# Nanobody mutations against a Nitrospira carrier domain

The target is a carrier domain-containing protein from Nitrospira sp.

Target sequence: MVNNAIEERVREIILERVPKSRKEGLGSTDQLLSGGLLDSLGILDVVTILEQTFDLTVDDEELVPENFESIESISAFIHKKRGAAESGPSKDV

Starting nanobody, numbered sequentially along the chain: QVQLVESGGGLAKPGGSLRLSCVATGTTFRYLTLGWYRQAPGKDRELVAEITRKGSTNYADSVKGRFTISRDDAKNAVYLQMSDLKSEDTAVYYCNIAATLGDSPYAARDDYWGQGTRVTVSS

Backbone model:
Amino acid sequence: MVNNAIEERVREIILERVPKSRKEGLGSTDQLLSGGLLDSLGILDVVTILEQTFDLTVDDEELVPENFESIESISAFIHKKRGAAESGPSKDV
Amino acid sequence: QVQLVESGGGLAKPGGSLRLSCVATGTTFRYLTLGWYRQAPGKDRELVAEITRKGSTNYADSVKGRFTISRDDAKNAVYLQMSDLKSEDTAVYYCNIAATLGDSPYAARDDYWGQGTRVTVSS
Repeated sequence: MVNNAIEERVREIILERVPKSRKEGLGSTDQLLSGGLLDSLGILDVVTILEQTFDLTVDDEELVPENFESIESISAFIHKKRGAAESGPSKDV
Repeated sequence: QVQLVESGGGLAKPGGSLRLSCVATGTTFRYLTLGWYRQAPGKDRELVAEITRKGSTNYADSVKGRFTISRDDAKNAVYLQMSDLKSEDTAVYYCNIAATLGDSPYAARDDYWGQGTRVTVSS
């Protein structure tokens, strides 16, 4: 379901932004916002990086915690965005 | 660490103009709501102007037509052009940025504030 290459890229991006003490053992389902690893500002910074990295656009109504709460959630979101884009104009990363 | 640095405050005469600037480091303005608030002695902090990520503006009634908020996301800066200043505009002006993730109770609004810049309008 979720592409392993997508998850690896997302993990790299997240690891650059969480506290150093929290990098080891960071799991794909660890809660980034509710778990205190990132705040709302940190998540929005990640969104900016994801758009650039995966050449996609995040709409205002998609800027919700459910889409960006974990590495797994972000990876699934990216997969869905690329799947929807593949039925029209798209660019692979 | 997010830091907001205001500048441009000072003394002005009634009818005069000032331009406030606020530059941020440690974050990117792209998805943020930016604003200016002010607090006069003995009063509560009040919204003066705000501008959303899409460029929509909101102004306090007392400053409409006299003040203009603008943003320059490439410079991580927000500005307040103040014209036709009145003594009632005397206050400490605070730069604000706000981050929200939808309207969910788990997506609490995070506000960040500058140290403030003083504007004094006197004859």

All structures and outcomes here are computed predictions, untested by experiment.

## Y31W

The binder's Y31, in CDR1, rests against target L44, V47 and L63 and hydrogen-bonds to E51. What happens when it becomes tryptophan?

Predicted affinity rises, and this mutant becomes the current lead. W31 keeps those hydrophobic contacts, adds target V58, and hydrogen-bonds to T48 in place of E51. The larger ring probably covers more of this nonpolar patch.

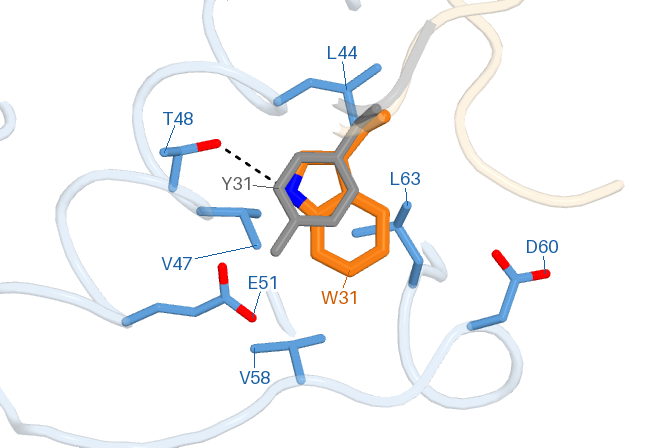
Y31W beside target L44, V47, V58 and L63, with the old side chain gray, the new one orange and the target's residues blue. Only one of the repeated predictions is pictured each time, with dashes for its possible hydrogen bonds; the text follows the consensus of the predictions, so the two can differ.

## T27I, T28D, R30N and Y112Q

In CDR1, T27 touches target L41 and hydrogen-bonds to D45, T28 grazes D45 and T48, and R30 forms a salt bridge with E51. In CDR3, Y112 meets target D39 and L41. How does replacing all four play out?

Predicted affinity falls sharply, and no reliable binding pose emerges. The mutant removes a salt bridge partner and an aromatic ring while putting an acid near target D45. Any of these could contribute.

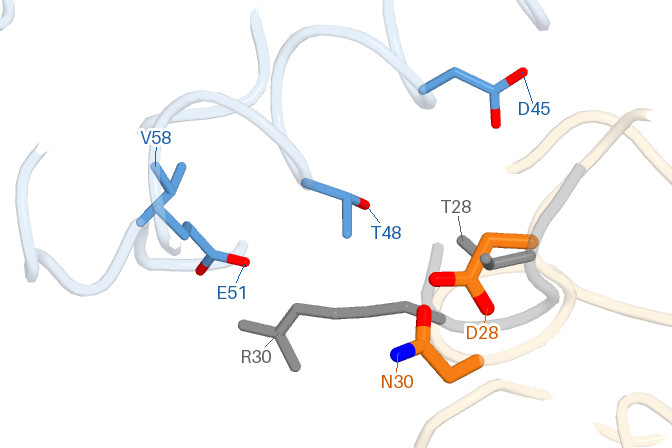
R30N and T28D, overlaid on the lead's pose, near target D45, T48 and E51.

## D110P

D110, in CDR3, lies against the like-charged target D39 and hydrogen-bonds to the backbone of S40. What does proline do here?

It is predicted to diminish binding. P110 touches target L41 instead, while binder I97 picks up L41 and binder Y106 picks up L33 and S34. Proline's rigid backbone may reshape the loop at a cost that outweighs removing the charge.

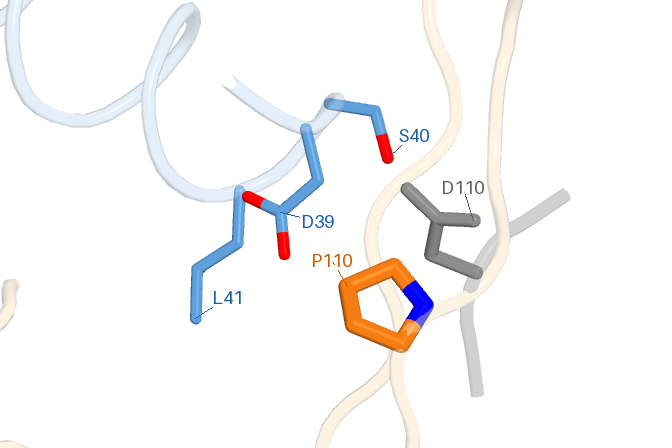
D110P with target D39, S40 and L41.

## T28W

The binder's T28 only brushes target D45 and T48. How does tryptophan fare in its place?

Predicted affinity falls, although W28 now lies against target L41, L44 and D45. The contacts do not explain the loss, but the bulky ring may fit awkwardly against this helix.

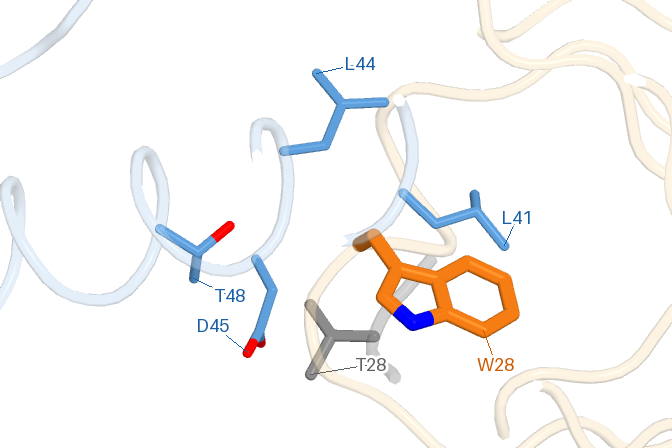
T28W with target L41, L44, D45 and T48.

## D110T

The current lead still has D110 next to target D39 and bonded to the S40 backbone. What if it becomes threonine?

Predicted affinity is essentially unchanged, so the mutation is not kept. T110 touches target D39 without repelling it, and binder L101 gains V64, but the bond to S40 and binder Y112's bond to D39 disappear. Gains and losses may cancel.

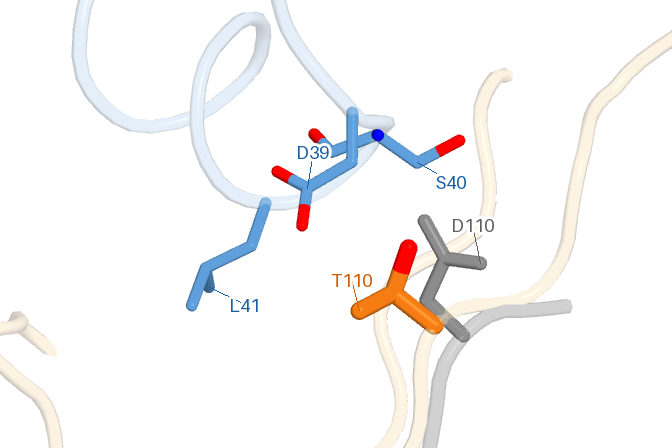
D110T with target D39, S40 and L41.

## L101P

L101, in CDR3, nestles against target I43, L63 and P65. What follows from exchanging it for proline?

The mutation is predicted to diminish binding. P101 retains only target L63. Binder P105 and Y106 find new contacts, but A99 leaves target S40 and L41, and A108 loses its backbone bond to S40. Proline probably both shortens the loop's hydrophobic reach and changes its path.

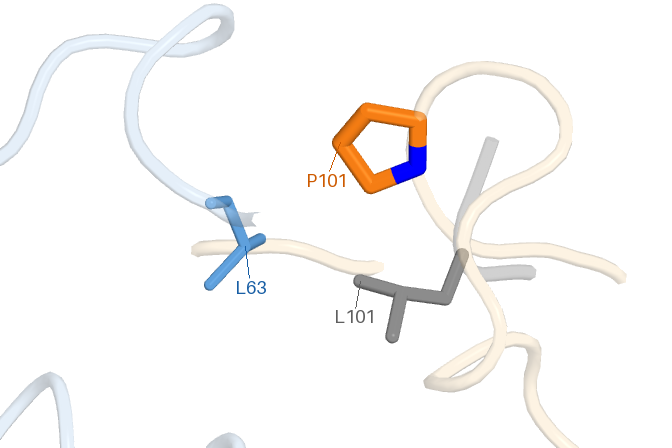
L101P near target L63, with the earlier binder overlaid on the mutant's pose.

## K54R, L101V, A108D and Y112S

K54, in CDR2, forms a salt bridge with target D60. In CDR3, L101 touches target I43, L63 and P65, A108's backbone bonds to S40, and Y112 meets D39 and L41. What is the combined effect of these mutations?

Predicted affinity falls. R54 preserves the salt bridge, but V101 shifts to target L33, S40, I43 and L44, and neither D108 nor S112 holds a stable contact. Binder T27 and D110 also lose hydrogen bonds. A looser CDR3 is a plausible cause, though no single mutation can be blamed.

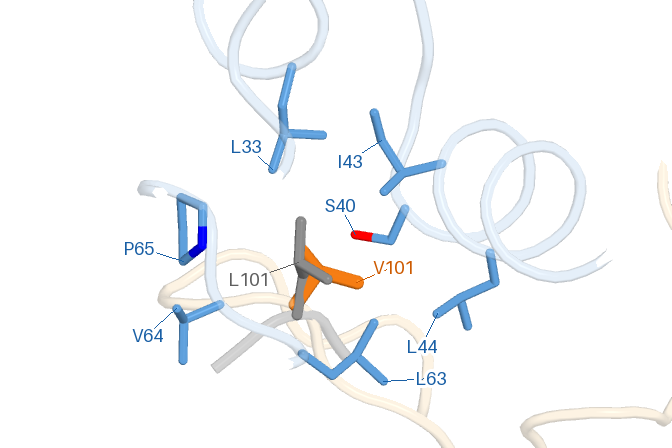
L101V among target L33, S40, I43, L44, L63 and P65.

## R53H

R53, in CDR2, makes a salt bridge with D60 in a target loop. How does histidine compare?

Histidine is predicted to boost binding, and this mutant becomes the current lead. H53 hydrogen-bonds to target D60, while binder R30 gains contact with T48 and W31 loses its bond to T48. The contacts give no clear reason. With binder K54 already pairing with D60, a compact polar neighbor may fit better than a second long cation.

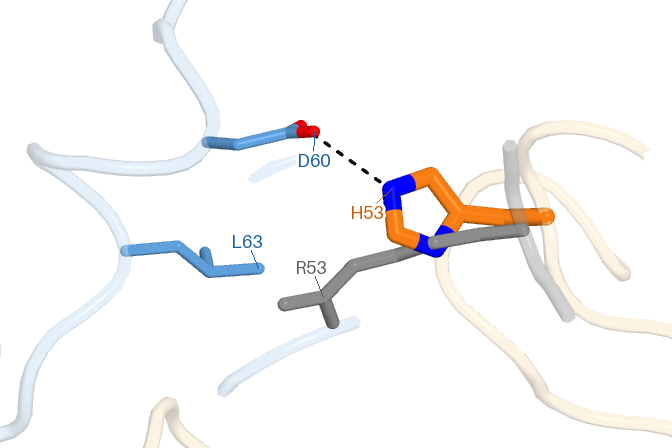
R53H with target D60 and L63.

## Y112D

The binder's Y112 leans on target L41 and hydrogen-bonds to D39. What comes of placing aspartate here?

Predicted affinity falls steeply. D112 scarcely reaches target L41, binder T27 and A108 lose their hydrogen bonds, and K54 sits less closely against D60. The likely problem is that the mutation uncovers a hydrophobic residue while bringing negative charge toward target D39.

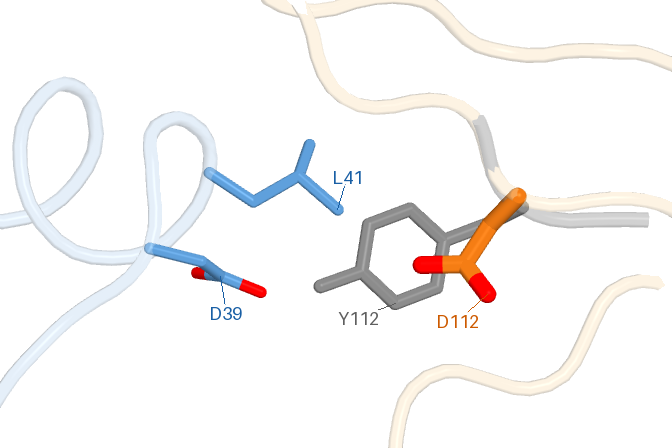
Y112D with target D39 and L41.

## Y106F

Y106, in CDR3, touches target P65. What happens when it loses its hydroxyl and becomes phenylalanine?

This is predicted to diminish binding. F106 spreads across target L33, I43, L63, V64 and P65, but binder T27 loses L41 and D45, and K54 loosens against D60. Drawing the ring into this patch may pull the other loops out of position.

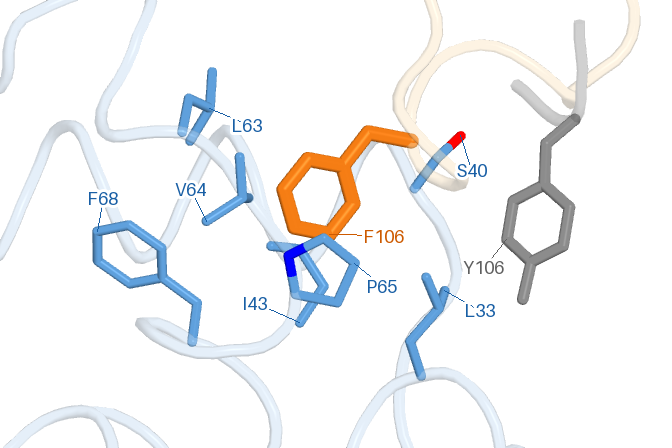
Y106F near target L33, I43, L63, V64 and P65, with the earlier binder overlaid on the mutant's pose.

## T100K

T100, in CDR3, makes only glancing contact with target L44. What difference does lysine make?

Predicted affinity holds about level, and the current lead stays. K100 is just as marginal a neighbor of target L44, so its charge probably finds no partner.

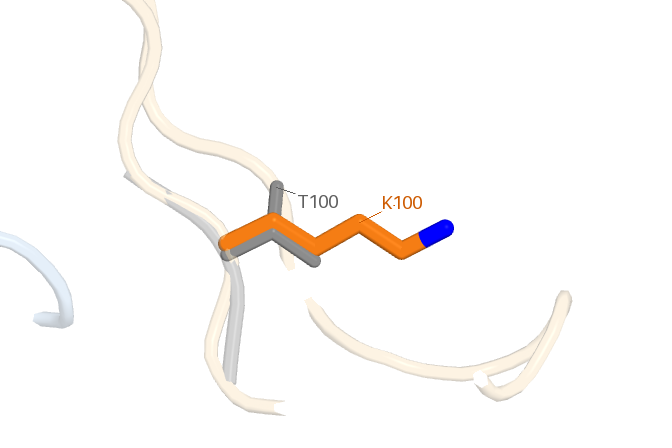
T100K, with no target residue near enough to be drawn.

## W31G, A99L, T100L and Y112N

The binder's W31 covers target L44, V47, V58 and L63. A99 sits against target S40 and L41, T100 skims L44, and Y112 meets D39 and L41. How does this set of replacements fare?

Predicted affinity falls dramatically, leaving no trustworthy pose. Removing two aromatic anchors is a likely cause, and leucine may crowd position 99, but these effects cannot be separated.

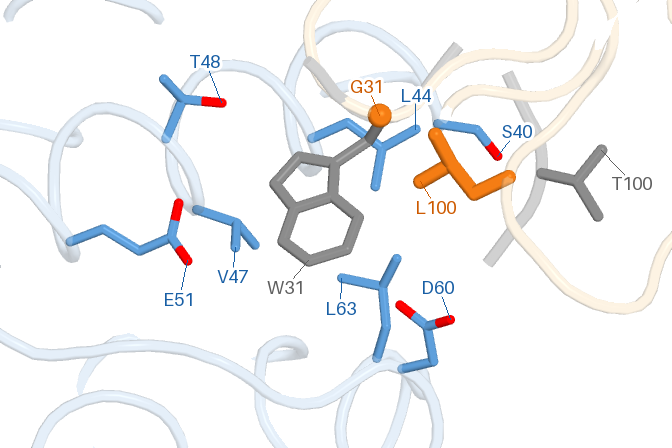
W31G and T100L, overlaid on the lead's pose, near target S40, L44, V47 and L63.

## W31L

In the current lead, W31 still contacts target L44, V47, V58 and L63. What does a leucine make of this patch?

Predicted affinity falls. L31 holds target L44, V47 and L63 but misses V58, as the original tyrosine did. The patch appears to favor tryptophan's breadth over hydrophobicity alone.

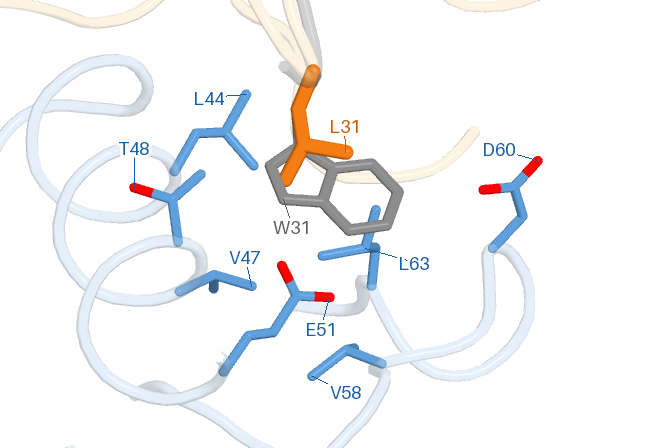
W31L with target L44, V47, V58 and L63.

## T28F

The binder's T28 remains at the fringe of target D45 and T48. What does phenylalanine do there?

It is predicted to boost binding, making this mutant the current lead. F28 lies against target D45, T48 and I49, with a backbone hydrogen bond to D45. Binder W31 gains contact with E51, though G102 loses a backbone bond to L63. Tryptophan at position 28 faced target L41 and L44, so the smaller ring may succeed by settling farther along the helix.

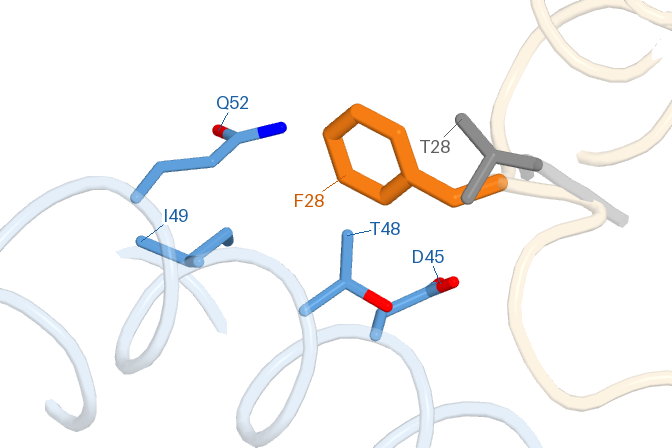
T28F with target D45, T48, I49 and Q52.

## T100L, Y106E, A108D and D110T

All four positions lie in CDR3. T100 grazes target L44, and Y106 now touches L33 and S34. A108 and D110 both hydrogen-bond to target S40, with D110 close to the acidic D39. What do these mutations do together?

Predicted affinity rises, and all four pass into the current lead. T110 lies against target D39 and L41, and both it and D108 keep the bonds to S40. L100 remains peripheral, and E106 has no lasting contact. Binder L32 gains target L44, L101 gains S40, and G102 recovers its bond to L63.

Relief of repulsion at target D39 may help, but D110T alone made no difference in an earlier lead. The credit belongs to the combination.

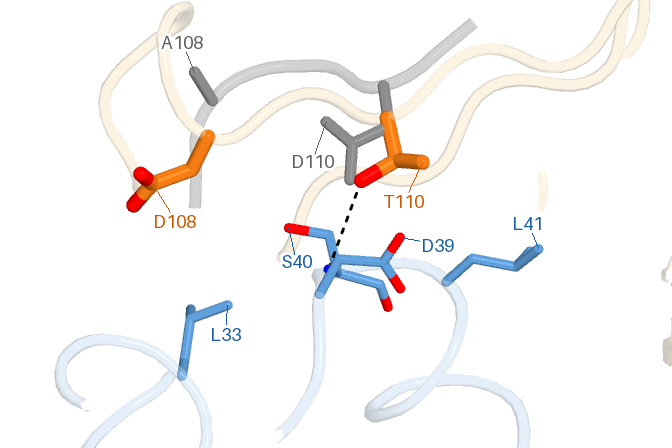
D110T and A108D with target L33, D39, S40 and L41.

## R30K, L32D, D103S and D108R

In CDR1, R30 touches target T48 and pairs with E51, while L32 rests on L41 and L44. In CDR3, D103 brushes target V64, and D108's backbone bonds to S40. Where do these four mutations take the design?

They are predicted to diminish binding severely, and no dependable pose is found. An aspartate at position 32 would face two target leucines, which makes it a reasonable suspect, although it is not tested alone.

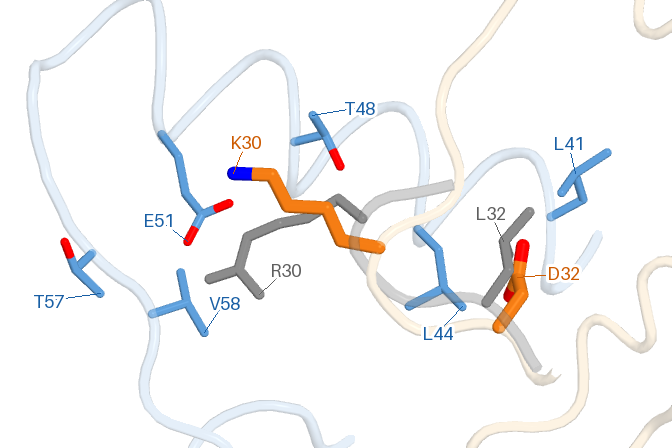
R30K and L32D, overlaid on the lead's pose, near target L41, L44, T48 and E51.

## G102L

G102, in CDR3, forms a backbone-to-backbone hydrogen bond with target L63. What happens when it gains a leucine side chain?

Predicted affinity barely moves, so glycine stays. L102 keeps the bond and adds contacts with target E61 and V64. The backbone seems to matter more here than the side chain.

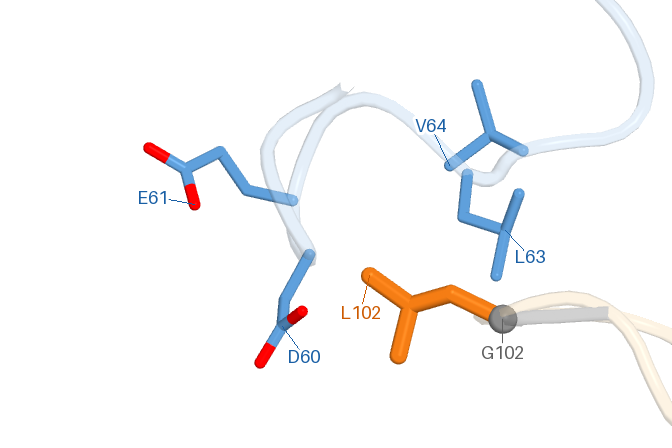
G102L with target D60, E61, L63 and V64.

## F28T, A99P, G102L and T110A

The binder's F28 lies on target D45, T48 and I49, and A99 on S40 and L41. G102 bonds to target L63, while T110 touches D39 and L41 and bonds to S40. How does changing all four turn out?

Predicted affinity falls a long way. T28 only skims target T48, and A110 has no consistent contact, whereas P99 and L102 retain their predecessors' partners. New contacts from binder H53, D108 and Y112 accompany losses at R30, W31 and L32. Undoing the favorable F28 probably contributes, while G102L alone was neutral.

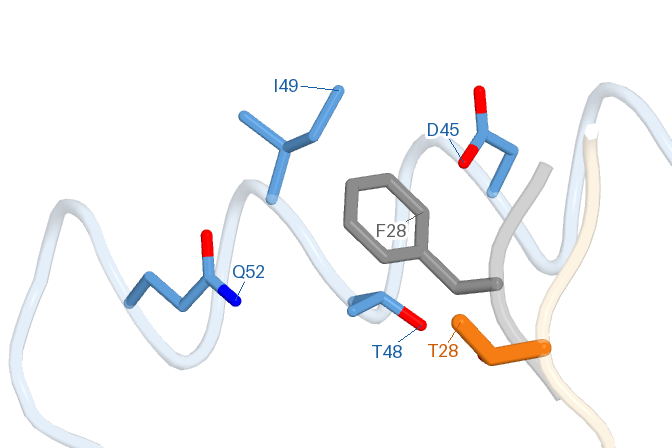
F28T with target D45, T48, I49 and Q52.

## The resulting design

The best design carries T28F, Y31W, R53H, T100L, Y106E, A108D and D110T. Its predicted affinity is far above that of the starting nanobody, and its interface is modelled with confidence.

Final sequence: QVQLVESGGGLAKPGGSLRLSCVATGTFFRWLTLGWYRQAPGKDRELVAEITHKGSTNYADSVKGRFTISRDDAKNAVYLQMSDLKSEDTAVYYCNIAALLGDSPEADRTDYWGQGTRVTVSS

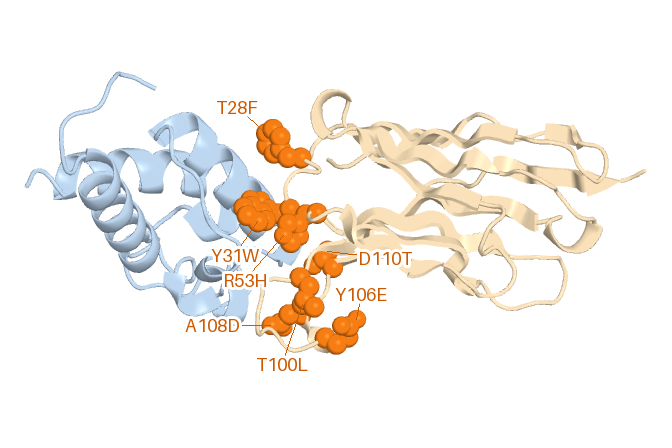
The whole final complex, with the target pale blue, the binder pale orange and the side chains that differ from the start as orange spheres.

## What this target wants from a binder

The predictions favor well-fitted hydrophobic cover of the target's helical face and the adjoining loop. Binder position 31 does best with tryptophan, spanning target L44, V47, V58 and L63. Position 28 prefers phenylalanine against T48 and I49. Leucine at 101 reaches target I43, L44, V64 and P65, while binder L32, I97, A99 and the ring of Y112 surround target L41.

Around this core, the favored design meets the target's acids with cations or hydrogen-bonding groups: binder T27 at D45, R30 at E51, and H53 with K54 at D60. The backbones of binder residues 102 and 108 hold target L63 and S40, and an uncharged T110 sits beside D39. Side chains at 100 and 102 appear to have some freedom.

The predictions disfavor proline at 101 or 110, aspartate at 112, a smaller side chain at 31, tryptophan at 28 and phenylalanine at 106. Extra contacts at one position are no guarantee of higher predicted affinity, especially when other loops lose their hold.